Antibody Fv variants against the cell shape protein CcmA

Target, CcmA: MPPAPPAPPLAPPRRVEVPMSTTNSKVSESIVAAGLTIEGKIEGNGNIRVSGRFKGNVNVKGELTIEPGASIDGEVKADTVYVGGEVRGHLVAASRVEFKESGTLVGDLKAGSLTVAAGSKMRGKVEFGWKEGEIEPSPASEPKLGLGH
Starting binder, antibody Fv: VH: EVQLQESGPSLVKPSQTLSLTCSVTGDSVSDNYWSWIRKFPGNKLEYMGYIDSSGNTIYHPSLKSRISITRDTSKNQYYLQLNSVTTEDTATYYCASYLLDVWGAGTTVTVSS VL: DIVLTQSPATLSVTPGDSVSLSCRASQSVVSLFHWYQQKSHESPRLLIKYAKRLDSGIPSRFSGSGSGTDFTLSINSVETEDFGMYFCQQSISDPWTFGGGTKLEIK

Here is the predicted structure of the unmutated complex.
């Protein structure tokens, strides 16, 4: 009994070369445009690009990009954060934070992982790489033991 | 460690210009936003304005016609200029980082004839 | 302008007491809200940033709570160095504004 011939592979759809550069960022992202200052809350699912100034809280499930020249003052939570501008306050990423050479953070950072380009600047408390259940057995599990200044 | 120190006159006559200097150590004046705050007799605090890392300024609306905040990156200093002062400008003046987490020691300025 | 109303104006307490200081904003400041301490002849010192986060070097007996318009600074077991003025401040809207202060004094 000869084996059945293998089914021909489906012709792959023409591999769409998804542009890796964001030439028309306004197509798929919510944008705080350059020259604007917005005060309030950004919450929800999706990707956000900040090219202006934002004051308040960001809590999104998705990617947050802070362009060079942009700033966020407040508390920021996202899955992944790309910091090319300034963040002042508290930054939490469920997955990772990536600092570009122009990125600045003044305040606290918590992330799954952290990538830092040369030229970026940070000042504040930084925690990364800790799993949710990793609790130090000493009182130092609350960084207050290290908060003496 | 960032440190801030105000300097300038302690006495200014009405209608003159008040000029104060903030000397910054432990940070570059071009790498942060910098503020001026004043405290009036009676413990009232007023945020006067700031200069950002690009040299742009935002001022308290009540001061906008008389205030100027500038910087000199070569001296690592930034400045307050307040024109046409009156006795109501008598206060202790503080320089501070933008988020007000670092403050200078303060300098008391009396506006009196 | 956003008005911050602090209450009470004065708290007289004995060291070891636990106290709460209140600040109410005339409109939502989200959590861009901060607490400062100022002792006689000193500069203000940031205690709590973004409503709830202790600044570096601040003792853990201080804590902050609230969001939107109503905020509280709590001191668990007041110590003698805690006496002085306490100010709240909002940073959501220009111009930034401070509350009128609460004086914490020894009974």
């Amino acid at each position: 009994m000869p084996p059945a011939p293998p089914a021909p592979p489906l012709a792959p759809p023409r591999r769409v070369e998804v542009p890796m550069s964001t030439t028309n960022s306004k197509v798929s992202e919510s944008i705080v445009a350059a020259g604007l200052t917005i005060e309030g809350k950004i919450e929800g699912n999706g990707n956000i690009r900040v090219s202006g100034r934002f004051k308040g809280n960001v809590n999104v499930k998705g990617e947050l990009t802070i362009e060079p020249g942009a700033s966020i003052d407040g508390e920021v939570k996202a899955d992944t954060v790309y910091v090319g501008g300034e963040v002042r306050g508290h930054l939490v990423a469920a997955s990772r934070v990536e600092f570009k050479e122009s990125g600045t953070l003044v305040g606290d950072l918590k992330a799954g992982s952290l990538t830092v380009a040369a030229g970026s600047k940070m000042r504040g408390k930084v925690e990364f790489g800790w799993k949710e259940g990793e609790i130090e057995p000493s009182p130092a599990s609350e960084p207050k033991l290290g908060l003496g200044h | 460690e960032v440190q801030l120190q105000e300097s300038g006159p302690s006495l200014v006559k009405p209608s003159q210009t008040l000029s104060l200097t903030c000397s910054v150590t432990g940070d570059s004046v071009s790498d942060n936003y910098w503020s001026w705050i004043r405290k009036f007799p009676g413990n009232k605090l007023e945020y006067m304005g700031y200069i950002d890392s690009s040299g742009n300024t935002i001022y308290h609306p009540s001061l906008k016609s008389r205030i100027s905040i500038t910087r000199d990156t070569s001296k690592n200093q930034y400045y307050l200029q307040l024109n046409s002062v009156t006795t109501e400008d008598t206060a202790t003046y503080y320089c501070a980082s933008y988020l007000l987490d670092v403050w200078g020691a303060g300098t008391t300025v009396t506006v009196s004839s | 302008d956003i008005v911050l109303t602090q209450s009470p104006a004065t708290l007289s307490v004995t060291p070891g007491d636990s106290v709460s200081l209140s600040c109410r904003a005339s409109q939502s400041v989200v959590s861009l809200f901060h607490w400062y301490q100022q002792k006689s002849h000193e500069s203000p010192r940031l205690l709590i940033k973004y409503a709830k986060r202790l600044d570096s070097g601040i003792p853990s007996r201080f804590s902050g709570s609230g969001s939107g318009t109503d905020f509280t600074l709590s001191i668990n077991s007041v110590e003698t160095e805690d006496f002085g003025m306490y100010f709240c401040q909002q940073s959501i809207s220009d111009p930034w504004t401070f509350g009128g202060g609460t004086k914490l004094e020894i009974k």

The target is the bacterial cell shape determination protein CcmA, or possibly one domain of it. The site lies mostly on strands and is strongly charged: Glu39, Asp73, Glu75, Glu86 and Asp108 are acidic, while Lys41, Lys55, Arg88, Lys121 and Arg123 are basic. Gly40, Gly56 and Gly89 sit in loops between them. Binder residues carry the prefix H: or L: for heavy or light chain, numbered sequentially along each chain; residues without a prefix belong to the target.

In the starting model the heavy chain covers the Glu86, Arg88, Lys121 and Arg123 side, with H:Asp27 and H:Asp31 paired to Arg123 and Lys121. The light chain covers the glycine loops, Glu39, Lys55, Glu75 and His90. Structures and binding outcomes alike are computed from predicted complexes; none is measured.

1. The first variant puts aspartate in place of L:Val30 and histidine in place of L:Arg53. In CDR-L1, L:Val30 lies against Gly40, Lys41 and Asn57; in CDR-L2, L:Arg53 hydrogen-bonds to His90 and stacks against it. Set against the incumbent, this variant is a weaker predicted binder of CcmA, so the start stays. L:Asp30 gains a salt bridge with Lys41 and L:His53 a hydrogen bond to Glu75, but L:Ile92 loses its packing on Glu39. The new polar contacts probably do not repay the lost packing.

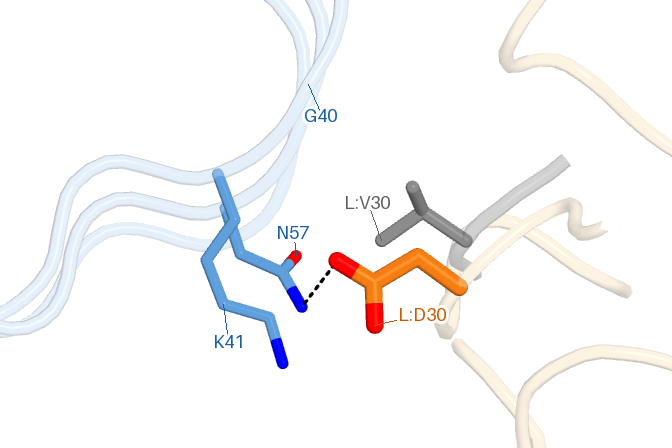
Aspartate in place of L:Val30 (old side chain gray, new one orange), near target residues Gly40, Lys41 and Asn57 in blue. Each close-up shows one of several predicted models, with close polar atoms joined by dashes; some don't hold up in repeat predictions, and the text doesn't count them.

2. Next come arginine in place of H:Tyr50 and serine in place of L:Tyr50. The heavy-chain tyrosine, in CDR-H2, only grazes the target's Arg53; the light-chain one, in CDR-L2, spreads over Gly74, Glu75 and Gly89. The modelled interaction suffers badly, and the incumbent is kept. The prediction settles on no reliable placement, so there are no new contacts to read. Serine is too small to replace the tyrosine ring's packing, and arginine would bring positive charge towards Arg53; either could contribute.

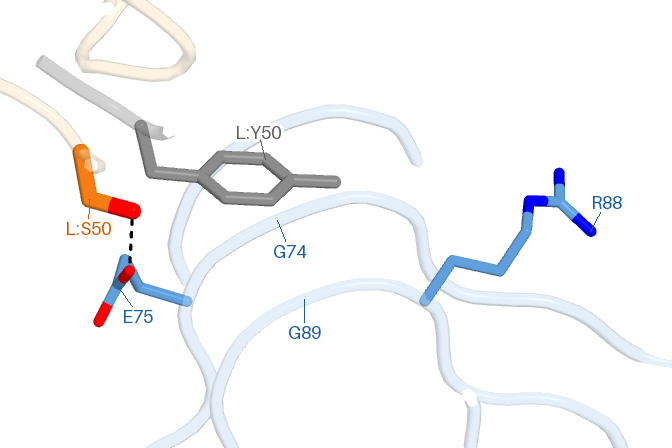
Serine in place of L:Tyr50, with target residues Gly74, Glu75, Arg88 and Gly89.

3. This variant has lysine in place of H:Ser53 and tyrosine in place of L:Asp94. H:Ser53, in CDR-H2, lightly brushes Glu86, while L:Asp94, in CDR-L3, forms a salt bridge with Lys55. Predicted call: far worse, and the incumbent stands. The binder shifts on the target, H:Lys53 hydrogen-bonds to Thr104, and L:Tyr94 finds no lasting partner. Loss of the negative charge facing Lys55 is a likely part of the cost.

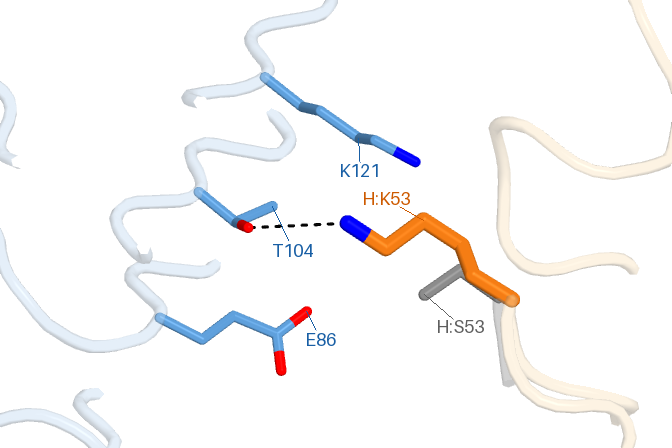
Lysine in place of H:Ser53, the old binder laid onto the new pose, with Glu86, Thr104 and Lys121.

4. Three light-chain changes arrive together: threonine in place of L:Ser31, threonine in place of L:Lys52 and leucine in place of L:Ile92. L:Ser31 hydrogen-bonds to Asn57 and Glu75, L:Lys52 has no lasting contact, and L:Ile92 lies against Glu39. All told, the variant is predicted to bind the target more strongly, and it becomes the incumbent. L:Thr31 keeps both hydrogen bonds. L:Leu92 now reaches Lys55 as well as Glu39, and its backbone hydrogen-bonds to Lys55. This wider contact may explain the gain, though the three changes are not separated.

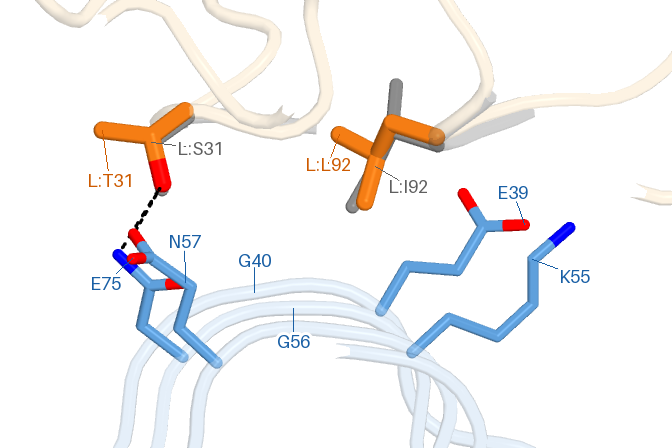
Leucine in place of L:Ile92 and threonine in place of L:Ser31, with Glu39, Gly40, Lys55, Gly56, Asn57 and Glu75.

5. Here glutamate replaces H:Asp52, methionine replaces L:Leu92 and tyrosine replaces L:Ser93. H:Asp52 has no lasting contact; L:Leu92 holds Glu39 and Lys55; L:Ser93 hydrogen-bonds to Glu39. The variant is expected to bind far less tightly than the incumbent, which remains in place. H:Glu52 does pair with Arg53 and Arg88 of the target, but L:Met92 moves to Gly40 and Gly56, and L:Tyr93 packs on Glu39 without the hydrogen bond. New salt bridges evidently do not guarantee a gain; the disturbed CDR-L3 contacts are a plausible cause.

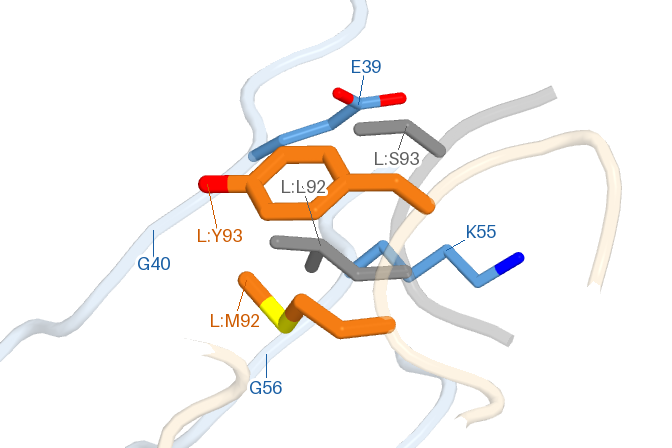
Methionine in place of L:Leu92 and tyrosine in place of L:Ser93, with Glu39, Gly40, Lys55 and Gly56.

6. Glutamine now stands in place of H:Asn32 and leucine in place of L:Asp94. H:Asn32, in CDR-H1, makes slight contact with Arg88 and Arg123, and L:Asp94 sits at the edge of Lys55. Once these changes are introduced, the predicted interaction weakens greatly; the incumbent holds. No dependable placement emerges. Leucine cannot offer Lys55 a negative charge, which may matter, but the model does not show how the interface fails.

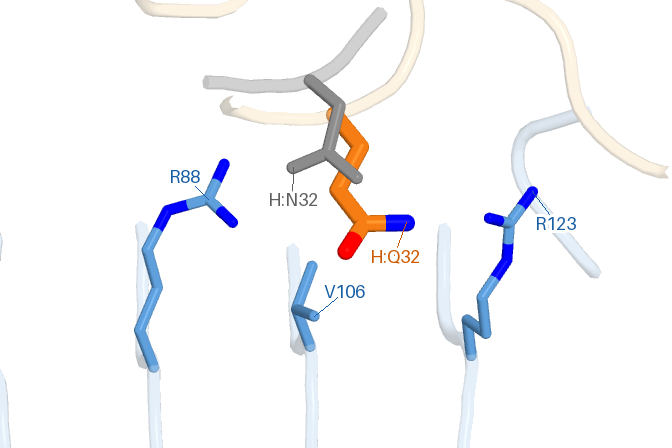
Glutamine in place of H:Asn32, with Arg88, Val106 and Arg123.

7. This variant carries arginine in place of H:Tyr33, leucine in place of L:Tyr50 and phenylalanine in place of L:Ser93. H:Tyr33 hydrogen-bonds to Glu86 and lies over Arg88; L:Tyr50 covers Gly74, Glu75 and Gly89; L:Ser93 hydrogen-bonds to Glu39. Against the incumbent, the variant is a weaker predicted binder and is not carried forward. H:Arg33 forms a salt bridge with Glu86 but sits close to the like charge of Arg88. L:Leu50 no longer reaches Glu75, and L:Phe93 packs on Glu39 without a hydrogen bond. Several small losses probably add up.

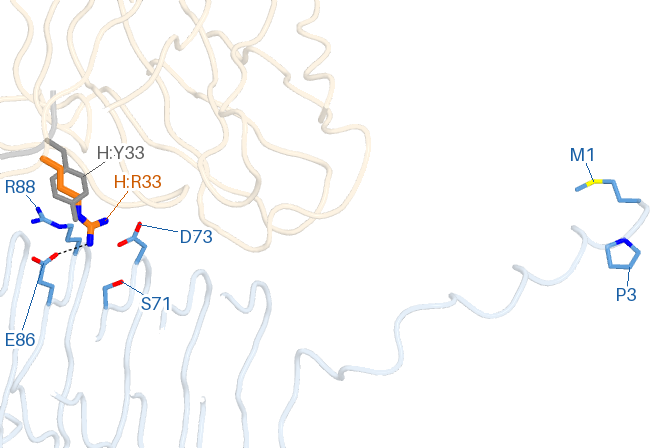
Arginine in place of H:Tyr33, with Met1, Pro3, Ser71, Asp73, Glu86 and Arg88.

8. Proline takes the place of H:Tyr33, histidine that of H:Leu99 and phenylalanine that of L:Leu32. The tyrosine engages Glu86 and Arg88, H:Leu99 in CDR-H3 merely skims Val106, and L:Leu32 packs against Gly56 and Gly74. The predicted interaction suffers severely, leaving the incumbent unchanged. The complex is not placed with confidence. Proline has neither the hydroxyl nor the aromatic ring of tyrosine, a likely handicap beside Glu86 and Arg88.

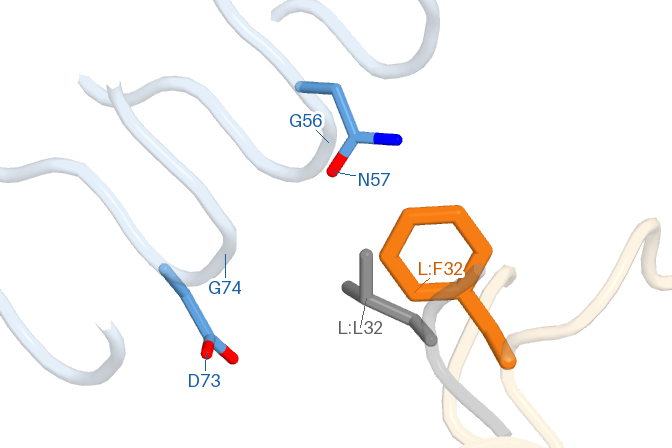
Phenylalanine in place of L:Leu32, with Gly56, Asn57, Asp73 and Gly74.

9. In the light chain, lysine replaces L:Thr31 and aspartate replaces L:Leu92. The threonine hydrogen-bonds to Asn57 and Glu75; the leucine packs on Glu39 and Lys55. Predicted call: far worse, with the incumbent retained. No trustworthy pose is available. Aspartate at 92 would put negative charge near Glu39 and remove the leucine's greasy surface, so it is a reasonable suspect.

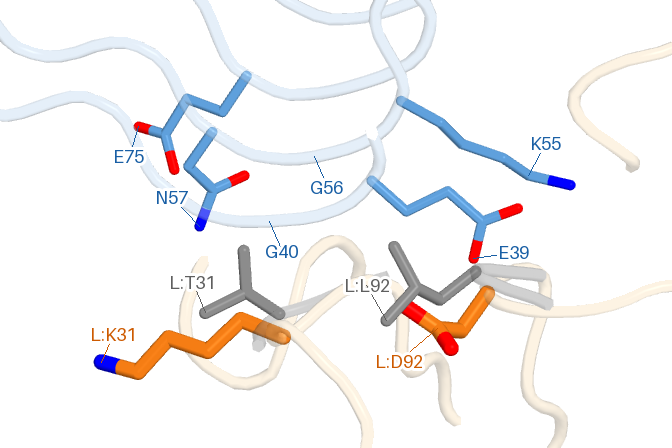
Aspartate in place of L:Leu92 and lysine in place of L:Thr31, with Glu39, Gly40, Lys55, Gly56, Asn57 and Glu75.

10. The changes are threonine in place of H:Asp52, proline in place of L:Leu32 and glycine in place of L:Leu92. H:Asp52 has no lasting contact, whereas L:Leu32 packs on Gly56 and Gly74, and L:Leu92 on Glu39 and Lys55. All told, the variant is predicted to bind the target much more weakly, and the incumbent survives. The model cannot fix the binder's position. Glycine removes the entire side chain that packs at 92, which probably hurts.

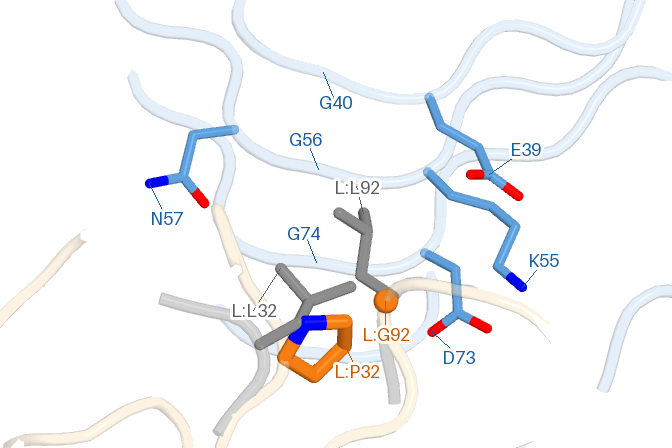
Proline in place of L:Leu32 and glycine in place of L:Leu92, the variant laid onto the earlier design's pose, with Glu39, Gly40, Lys55, Gly56, Asn57, Asp73 and Gly74.

11. Methionine replaces H:Asp52, tryptophan replaces L:Ser91 and asparagine replaces L:Ser93. H:Asp52 is without a lasting partner, L:Ser91 just touches Lys55, and L:Ser93 hydrogen-bonds to Glu39. This variant should bind far less tightly than the incumbent, which carries on. Again there is no firm placement. Tryptophan is far bulkier than serine and may crowd CDR-L3, though the contacts cannot confirm it.

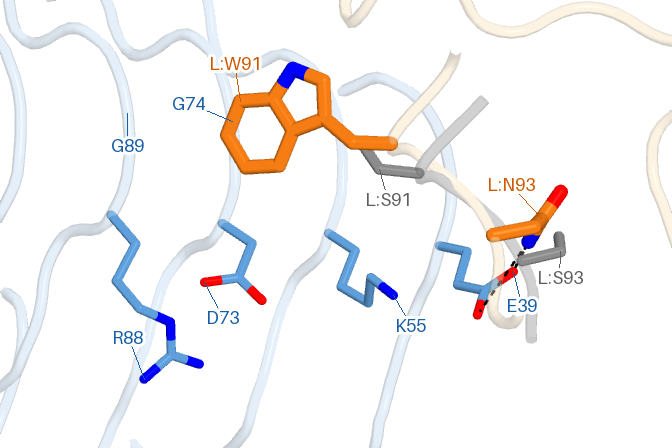
Tryptophan in place of L:Ser91 and asparagine in place of L:Ser93, with Glu39, Lys55, Asp73, Gly74, Arg88 and Gly89.

12. Here phenylalanine replaces H:Tyr33, glycine replaces H:Leu99 and valine replaces L:Arg53. The tyrosine hydrogen-bonds to Glu86 and covers Arg88, the leucine skims Val106, and L:Arg53 engages His90 and pairs with Asp108. With these changes in place, the predicted interaction weakens greatly; the incumbent stays. The binder shifts. H:Phe33 still packs on Glu86 and Arg88 but has no hydroxyl to hydrogen-bond, H:Gly99 touches nothing steadily, and L:Val53 scarcely meets His90. Lost polar and charged contacts are the likeliest reason.

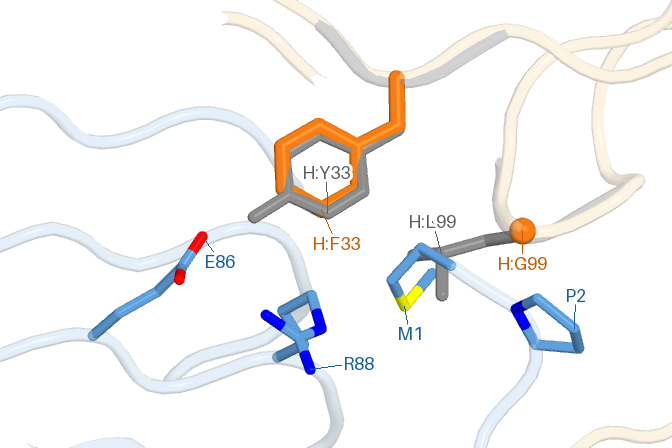
Phenylalanine in place of H:Tyr33 and glycine in place of H:Leu99, the old binder laid onto the new pose, with Met1, Pro2, Glu86 and Arg88.

13. This variant puts aspartate in place of both H:Asn32 and H:Leu99, and glutamate in place of L:Asp55. H:Asn32 grazes Arg88 and Arg123, H:Leu99 grazes Val106, and L:Asp55 has no lasting contact. Set against the incumbent, it is a stronger predicted binder, and it becomes the new incumbent. H:Asp32 forms salt bridges with Arg88 and Arg123, and H:Asp99 with Arg88; L:Glu55 remains without a partner. The binder shifts and gives up a few contacts elsewhere, but negative charge facing two arginines plausibly outweighs them.

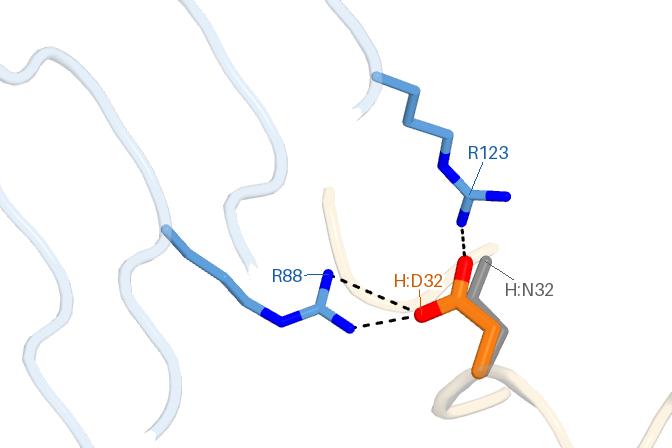
Aspartate in place of H:Asn32, the old binder laid onto the new pose, with Arg88 and Arg123.

14. Two like-for-like charge changes follow: glutamate in place of H:Asp99 and lysine in place of L:Arg53. The aspartate pairs with Arg88; the arginine engages His90 and Asp108. The predicted interaction is essentially unaffected, and the incumbent is retained. H:Glu99 keeps the salt bridge with Arg88, while L:Lys53 packs on His90 and pairs with Glu75 instead of Asp108. Preserved charge at both positions probably explains the even result.

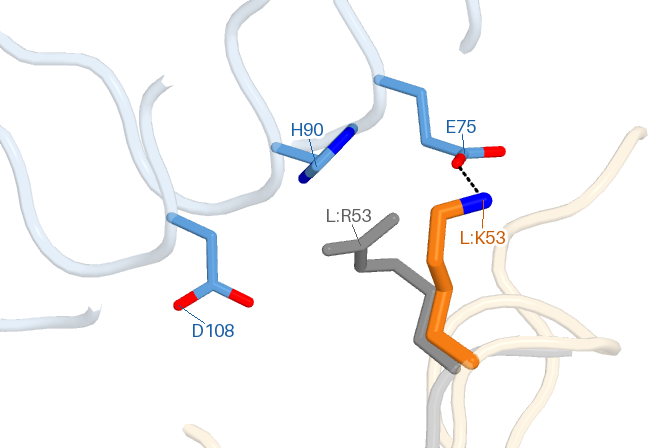
Lysine in place of L:Arg53, with Glu75, His90 and Asp108.

15. Phenylalanine replaces H:Tyr33, asparagine replaces H:Asp99 and isoleucine replaces L:Tyr50. H:Tyr33 hydrogen-bonds to Glu86, H:Asp99 pairs with Arg88, and L:Tyr50 hydrogen-bonds to Asp73 while packing on Gly74, Glu75 and Gly89. Predicted call: far worse, so the incumbent is untouched. No reliable pose results. Each new side chain lacks a charge or hydroxyl that its predecessor uses, a likely shared weakness.

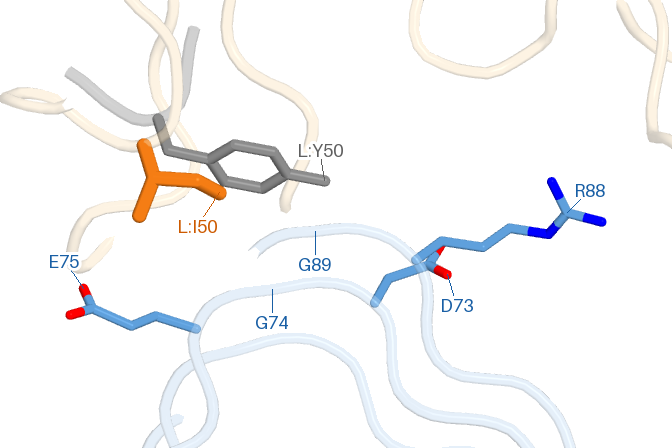
Isoleucine in place of L:Tyr50, with Asp73, Gly74, Glu75, Arg88 and Gly89.

16. Lysine now replaces H:Tyr33 and asparagine replaces L:Leu32. The tyrosine hydrogen-bonds to Glu86 and packs on Glu86 and Arg88; the leucine packs on Lys55, Gly56, Asp73 and Gly74. All told, the variant is predicted to bind the target more strongly, and it becomes the incumbent. H:Lys33 forms a salt bridge with Glu86 despite lying near Arg88, and L:Asn32 hydrogen-bonds to the backbone of Asp73. After a shift, H:Asp99 also reaches Arg123. The added polar and charged contacts probably compensate for the lost packing.

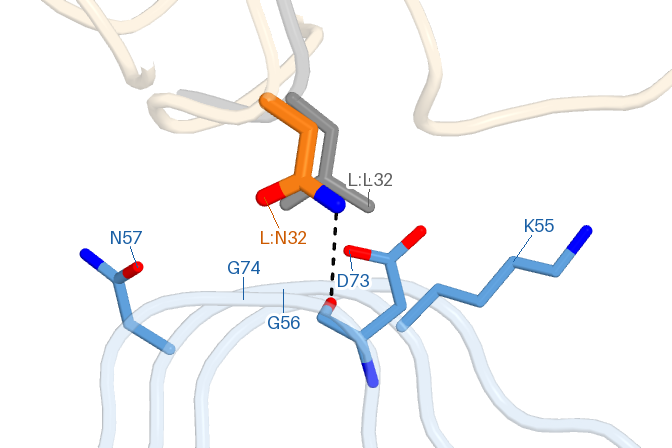
Asparagine in place of L:Leu32, with Lys55, Gly56, Asn57, Asp73 and Gly74.

17. Asparagine replaces L:Arg53, phenylalanine replaces L:Leu92 and leucine replaces L:Asp94. The arginine engages His90 and Asp108, L:Leu92 packs on Glu39 and Lys55, and L:Asp94 pairs with Lys55. The variant is expected to bind far less tightly than the incumbent, which is kept. The placement is unreliable. Two charged partners, for Asp108 and Lys55, disappear at once, a probable cause.

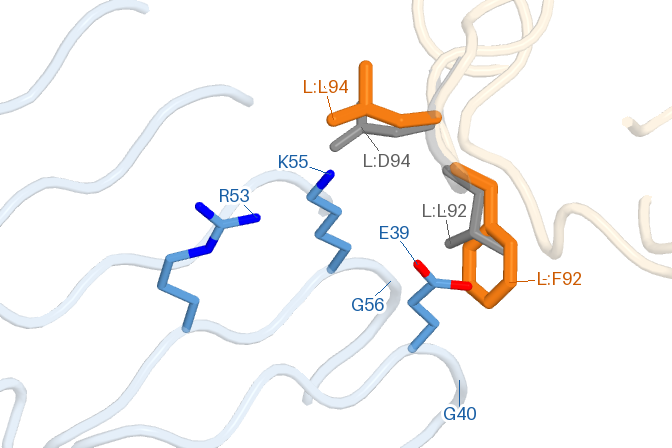
Phenylalanine in place of L:Leu92 and leucine in place of L:Asp94, the variant laid onto the earlier design's pose, with Glu39, Gly40, Arg53, Lys55 and Gly56.

The best design overall is the variant from paragraph 16, predicted to bind far more strongly than the start.

Final binder: VH: EVQLQESGPSLVKPSQTLSLTCSVTGDSVSDDKWSWIRKFPGNKLEYMGYIDSSGNTIYHPSLKSRISITRDTSKNQYYLQLNSVTTEDTATYYCASYDLDVWGAGTTVTVSS VL: DIVLTQSPATLSVTPGDSVSLSCRASQSVVTNFHWYQQKSHESPRLLIKYATRLESGIPSRFSGSGSGTDFTLSINSVETEDFGMYFCQQSLSDPWTFGGGTKLEIK

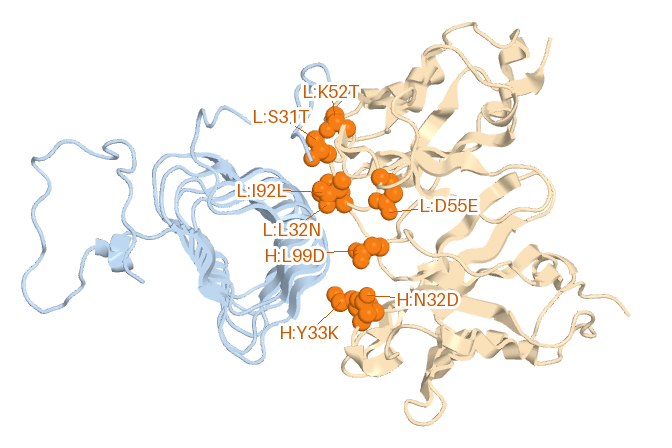
The whole final complex, with the target pale blue, the binder pale orange and the side chains that differ from the start shown as orange spheres.

What this target wants, as far as the predictions go, is charge matched to charge around a well-packed light chain. On the heavy chain, they favor acids at 32 and 99 facing Arg88 and Arg123; aspartate and glutamate look interchangeable at 99. Position 33 needs a partner for Glu86: tyrosine serves, and lysine does so in the final setting, but arginine, phenylalanine and proline appear only in losing combinations.

On the light chain, the predictions favor a small hydroxyl residue at 31, tyrosine at 50, a long basic residue at 53, leucine at 92, serine at 93 and aspartate at 94 opposite Lys55. Position 32 accepts leucine or asparagine. The things to avoid are uncharged replacements at 53 and 94, bulky aromatics at 93, and acidic, aromatic or missing side chains at 92. H:Asp52 also seems best left alone, although its contacts do not say why. Since every variant combines changes, these remain leanings for each position, not isolated effects.